Varying an antibody against a RidA family protein

Our starting design is an antibody Fv modelled against a largely helical face of a RidA family protein from Actinomycetota.

Target: MNEIVVPAGIAPPAANYALGVVTTEATRWLHTAGVVATRPDGSVPPSIEEQARTVWNNVGAILEAAAMPIASVVNVTTYVVAGVHLAPVMAARDRFMDGHLAASTLVVVPALARPDWLVEISLVAAR

Starting design: VH: QVQLVQSGAEVKKPGASVKVSCKASGYSATGYFLHWVRQAPGQGLEWMGRIKVNLGQAKYAPRLQDRVTMTRDTSTSTVYMELSSLRSEDTAVYYCARLPPDSEDLSDYWGQGTTVTVSS VL: DVVMTQSPLSLPVTLGQPASISCKSSQSRLYGDELEFLNWFQQRPGQSPRRLIYEASNRSSGVPDRFSGSGSGTDFTLKISRVEAEDVGVYYCMQDLKTPYTFGQGTRLEIK

All structures and changes in binding here are computed, and none has been checked by experiment. Numbering runs sequentially along each chain.

The heavy-chain CDR2 loop covers target Leu63, Ile70 and Phe96, while its CDR3 reaches target Arg53. The light-chain CDR1 lies along target residues His85 to Asp94, and its CDR3 meets target Arg95. Each variant is built on, and compared with, the best design so far: the incumbent.

Q: Heavy-chain Lys52 rests against target Phe96, and light-chain Asp96 makes a salt bridge and backbone hydrogen bond to target Arg95. Good or bad for binding: heavy-chain p.Lys52Thr/light-chain p.Asp96Tyr?

A: Very bad, by prediction. No reliable pose emerges. Losing the charge pair may hurt, but either mutation could be responsible.

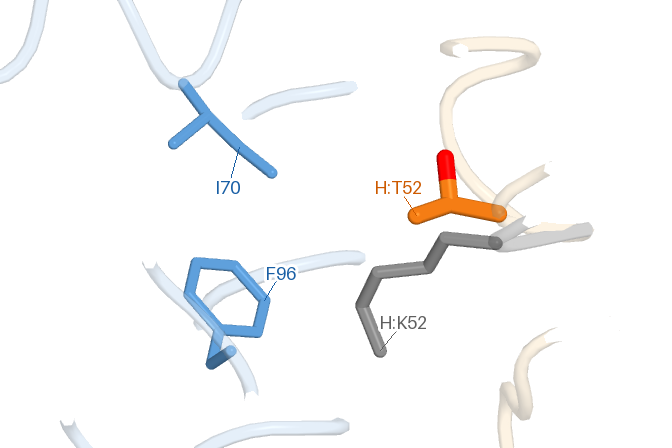
Heavy-chain p.Lys52Thr, with the old side chain gray, the new one orange, and target Ile70 and Phe96 blue. These views use one predicted model apiece and draw its polar contacts as dashes; the text counts only contacts that most of the models share.

Q: Heavy-chain Asp102 grazes target Arg53 and Arg95; light-chain Glu34 hydrogen-bonds to target His85 and touches Ala87. If the binder carried heavy-chain p.Asp102Leu/light-chain p.Glu34Arg, would binding strengthen?

A: No, predicted binding weakens sharply. The antibody cannot be placed with confidence. Perhaps one or both acidic groups matter here.

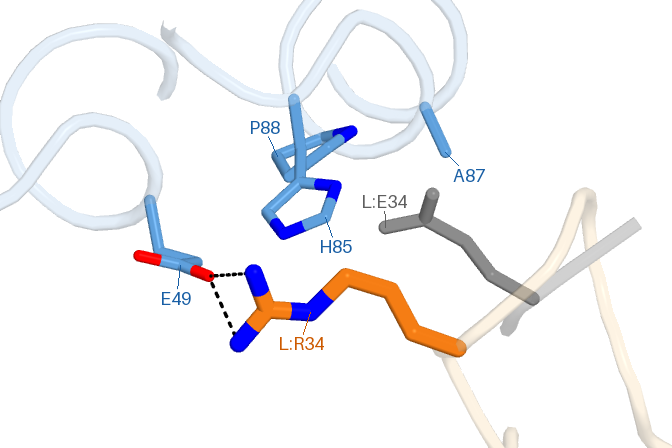
Light-chain p.Glu34Arg near target His85, Ala87 and Pro88.

Q: Light-chain Tyr31 covers target Ala87, Met90 and Ala91, hydrogen-bonding to the backbone of the latter two and to Asp94. True or false: with p.Tyr31Met, the binder falls short of the incumbent.

A: True, it is predicted to bind far less well, with no dependable pose. Methionine lacks the ring and hydroxyl that probably anchor this loop.

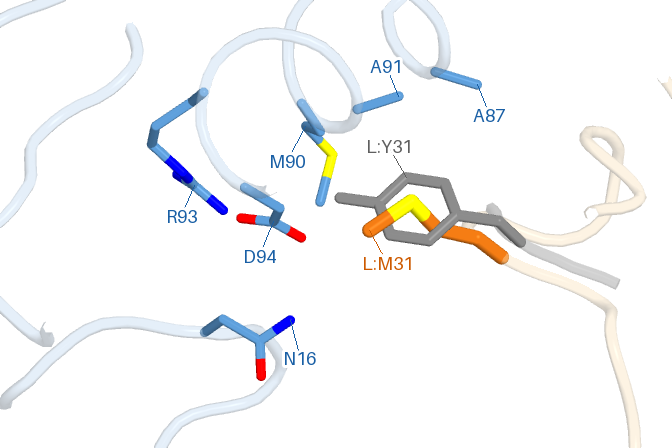
Light-chain p.Tyr31Met near target Met90, Ala91 and Asp94.

Q: Heavy-chain Ser103 only brushes target Arg53. Does p.Ser103Asn weaken binding?

A: No, computed binding looks unaffected. Asparagine's contact is just as marginal, which may explain why. The starting design remains the incumbent.

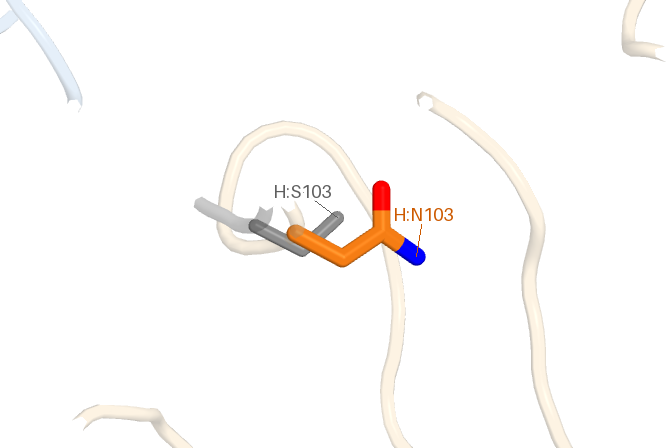
Heavy-chain p.Ser103Asn, with no target residue close enough to draw.

Q: Light-chain Phe37 shares target Ala91 with the hydrogen-bonding light-chain Tyr31. A colleague thinks p.Tyr31Thr/p.Phe37Ile binds more poorly. Do you agree?

A: The prediction agrees, by a wide margin. The pose becomes uncertain; two smaller side chains probably cannot cover the helix as the rings do.

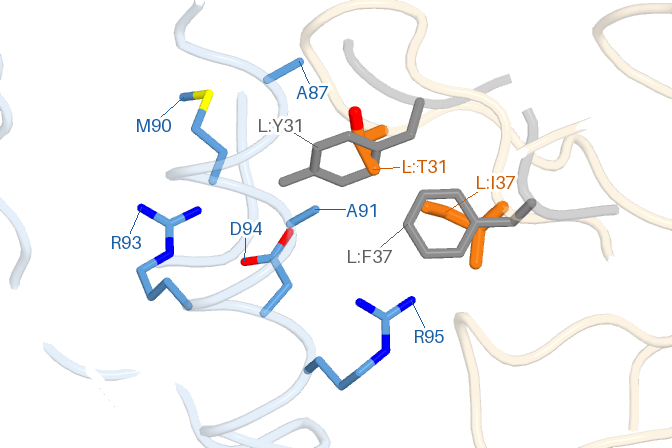
Light-chain p.Tyr31Thr/p.Phe37Ile near target Ala91, Asp94 and Arg95.

Q: Light-chain Leu35 nestles against target Ala87 and Pro88. Is the p.Leu35Val variant a stronger binder than the incumbent?

A: No, it is modelled as much weaker and has no trustworthy pose. Valine is also hydrophobic, but may be too short.

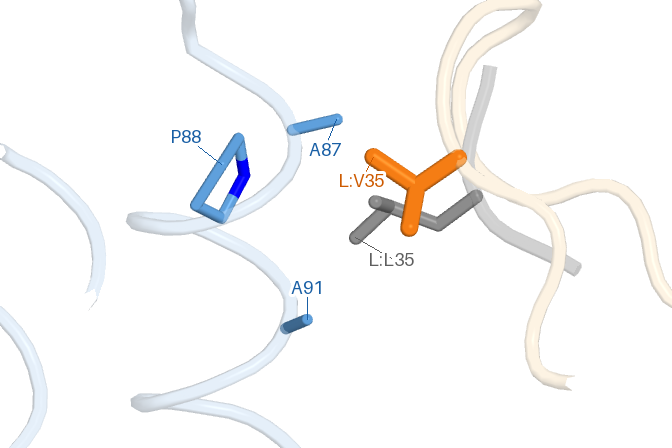
Light-chain p.Leu35Val near target Ala87, Pro88 and Ala91.

Q: Heavy-chain Gln57 contacts target Ile70, while heavy-chain Ser103 skims target Arg53. Good or bad for binding: p.Gln57Glu/p.Ser103Asp?

A: Good, by prediction, and this becomes the incumbent. Heavy-chain Glu57 touches target Pro69 and Ile70 and hydrogen-bonds to the latter's backbone. Heavy-chain Asp103 gains a salt bridge to target Arg39 and a hydrogen bond to Thr54. Either carboxylate could be helping, although heavy-chain Lys59 loses its salt bridge to target Asp98.

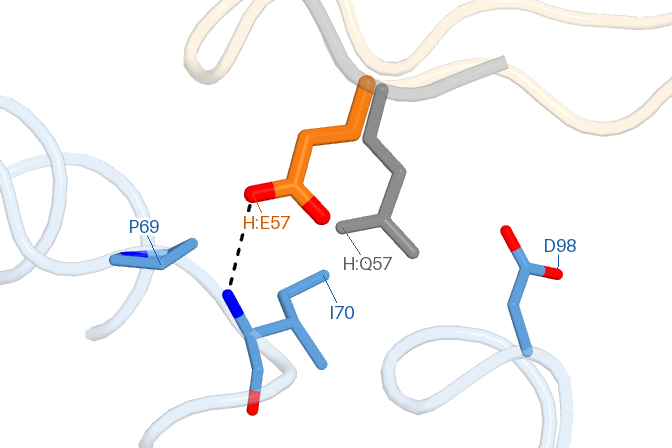
Heavy-chain p.Gln57Glu near target Pro69, Ile70 and Asp98.

Q: Heavy-chain Asn54 hydrogen-bonds to target Asn57. If the binder carried p.Asn54Val, would binding strengthen?

A: Yes, predicted binding strengthens, and we keep the mutation. Valine settles against target Asn57, Gly60 and Ala61. Covering this shallow patch of helix seems worth more than the hydrogen bond.

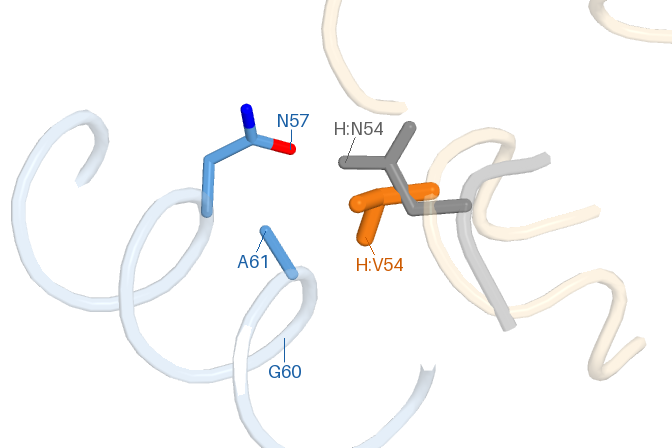
Heavy-chain p.Asn54Val near target Asn57, Gly60 and Ala61.

Q: Heavy-chain Glu57 holds the backbone of target Ile70. True or false: with p.Glu57Phe, the binder no longer matches the incumbent.

A: True, computed binding falls steeply, leaving no convincing pose. Phenylalanine cannot make that hydrogen bond and may crowd the site.

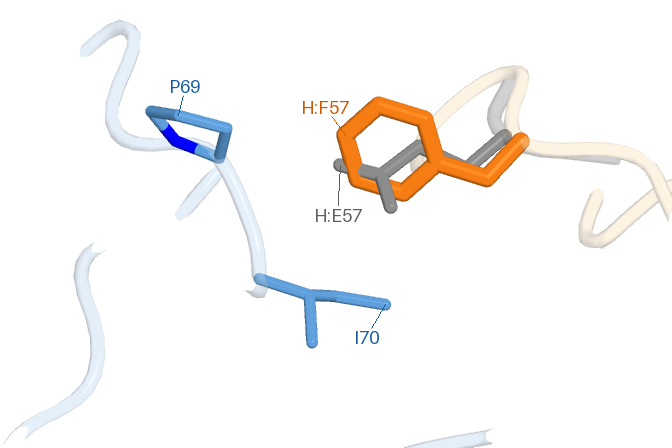
Heavy-chain p.Glu57Phe near target Pro69 and Ile70.

Q: Heavy-chain Lys52 now lies across target Ile70 and Phe96 and forms a salt bridge with Asp98. Does p.Lys52Gln weaken binding?

A: Yes, greatly, in the model. Glutamine scarcely reaches target Phe96, and heavy-chain Lys59 regaining its bridge to target Asp98 does not compensate. Lysine's length and charge probably both count.

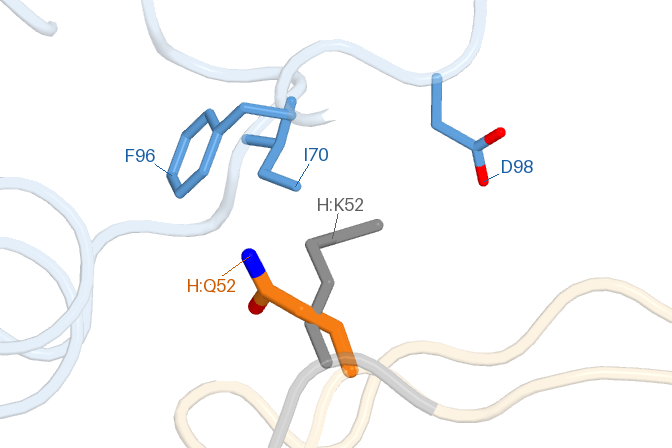
Heavy-chain p.Lys52Gln near target Ile70, Phe96 and Asp98.

Q: Heavy-chain Ala29 has no lasting target contact, and heavy-chain Pro101 now only grazes target Arg53. Is my colleague right that p.Ala29Phe/p.Pro101Tyr binds more poorly?

A: No, it is predicted to bind more strongly, and both mutations stay. Heavy-chain Tyr101 leans on target Arg53, and heavy-chain Thr30 gains a backbone hydrogen bond to target Asn57. Aromatic rings suit arginine, but the phenylalanine, though also without lasting contact, could help indirectly.

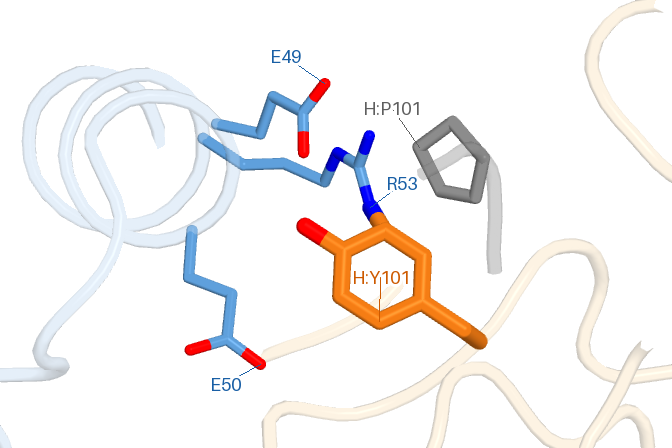
Heavy-chain p.Pro101Tyr near target Glu50 and Arg53, with the old binder laid onto the new pose.

Q: Heavy-chain Pro100 hardly meets target Arg53. Is the p.Pro100Glu variant a stronger binder than the incumbent?

A: Yes, stronger by computation, so it takes over. Glutamate lies against target Arg53, which also gains a hydrogen bond from the heavy-chain Tyr101 backbone. Complementary charge and a loop freed from proline may both contribute.

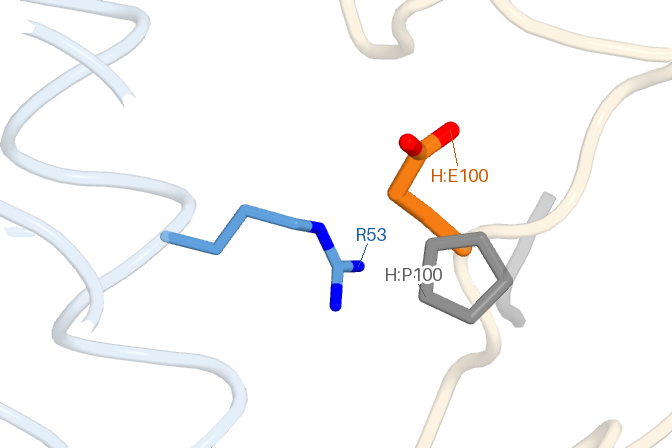
Heavy-chain p.Pro100Glu near target Arg53.

Q: Heavy-chain Glu57 touches target Pro69 and still bonds to Ile70. Good or bad for binding: p.Glu57Leu?

A: Bad, the model says. Leucine retains contact with target Ile70 but loses Pro69 and the hydrogen bond, suggesting that hydrophobic contact alone is insufficient.

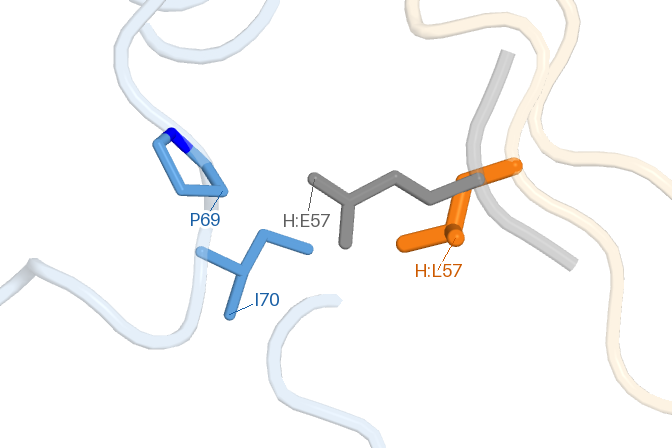
Heavy-chain p.Glu57Leu near target Pro69 and Ile70.

Q: The heavy-chain Thr30 backbone bonds to target Asn57, and light-chain Tyr31 to target Met90, Ala91 and Asp94. With heavy-chain p.Thr30Phe/light-chain p.Tyr31Trp, would binding strengthen?

A: No, it is expected to weaken. Phenylalanine preserves the backbone bond, while tryptophan keeps tyrosine's packing but none of its hydrogen bonds. The missing hydroxyl is the likelier cause, though neither mutation is tested alone.

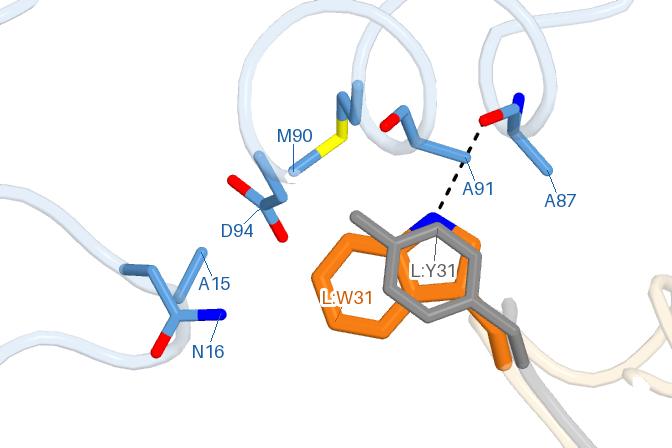
Light-chain p.Tyr31Trp near target Met90, Ala91 and Asp94.

Q: Heavy-chain Tyr32 lightly touches target Arg53 and Asn57. True or false: with p.Tyr32Gly, the binder binds less well.

A: True, as computed. Glycine makes a backbone hydrogen bond to target Asn57, but heavy-chain Thr30 and Val54 lose their hold on that residue. The ring may brace the surrounding loops.

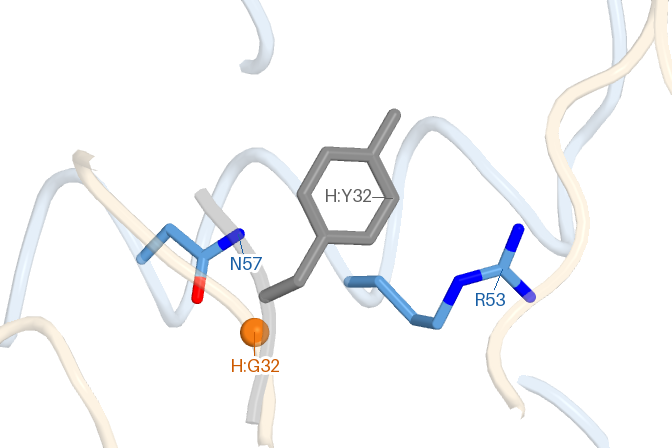
Heavy-chain p.Tyr32Gly near target Arg53 and Asn57.

Q: Heavy-chain Val54 covers target Asn57, Gly60 and Ala61. Does p.Val54Arg weaken binding?

A: Yes, predicted binding drops. Arginine still meets target Gly60 and Ala61 but leaves Asn57, which also loses its bond to heavy-chain Thr30. A compact nonpolar side chain apparently fits better.

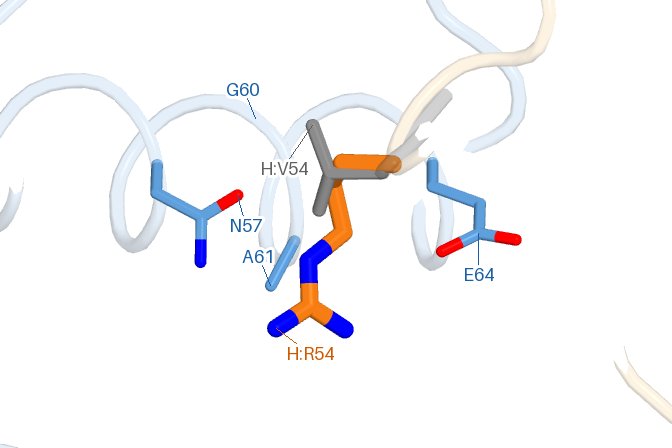
Heavy-chain p.Val54Arg near target Asn57, Gly60, Ala61 and Glu64.

The best design carries heavy-chain p.Ala29Phe/p.Asn54Val/p.Gln57Glu/p.Pro100Glu/p.Pro101Tyr/p.Ser103Asp and no light-chain mutations. It is predicted to bind far better than the start, with a confidently modelled interface.

Final design: VH: QVQLVQSGAEVKKPGASVKVSCKASGYSFTGYFLHWVRQAPGQGLEWMGRIKVVLGEAKYAPRLQDRVTMTRDTSTSTVYMELSSLRSEDTAVYYCARLEYDDEDLSDYWGQGTTVTVSS VL: DVVMTQSPLSLPVTLGQPASISCKSSQSRLYGDELEFLNWFQQRPGQSPRRLIYEASNRSSGVPDRFSGSGSGTDFTLKISRVEAEDVGVYYCMQDLKTPYTFGQGTRLEIK

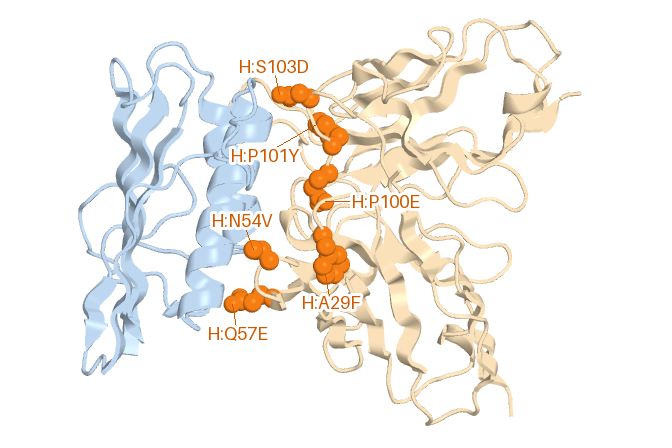
The final complex, with the target pale blue, the binder pale orange and the mutated side chains as orange spheres.

So what does this target want? Along its Ala87 to Arg95 helix, the predictions favor a ring with a hydroxyl at light-chain position 31 and leucine's reach at 35. Light-chain Glu34, Phe37 and Asp96 also look worth keeping, though the evidence comes only from paired mutations.

In heavy-chain CDR2, they favor a long, positive lysine at 52, a compact valine at 54, and a glutamate at 57 that can bond to the target's backbone. In heavy-chain CDR3, they favor Glu100 beside target Arg53. Heavy-chain Tyr101 and Asp103, the latter ending up bonded to target Ser47 and Glu50, are supported only as members of pairs.

The predictions discourage shortening the light-chain CDR1 contact residues, giving up that loop's tyrosine, putting hydrophobic side chains at heavy-chain 57 or arginine at heavy-chain 54, and trimming heavy-chain Tyr32 to glycine, however slight its own contacts appear.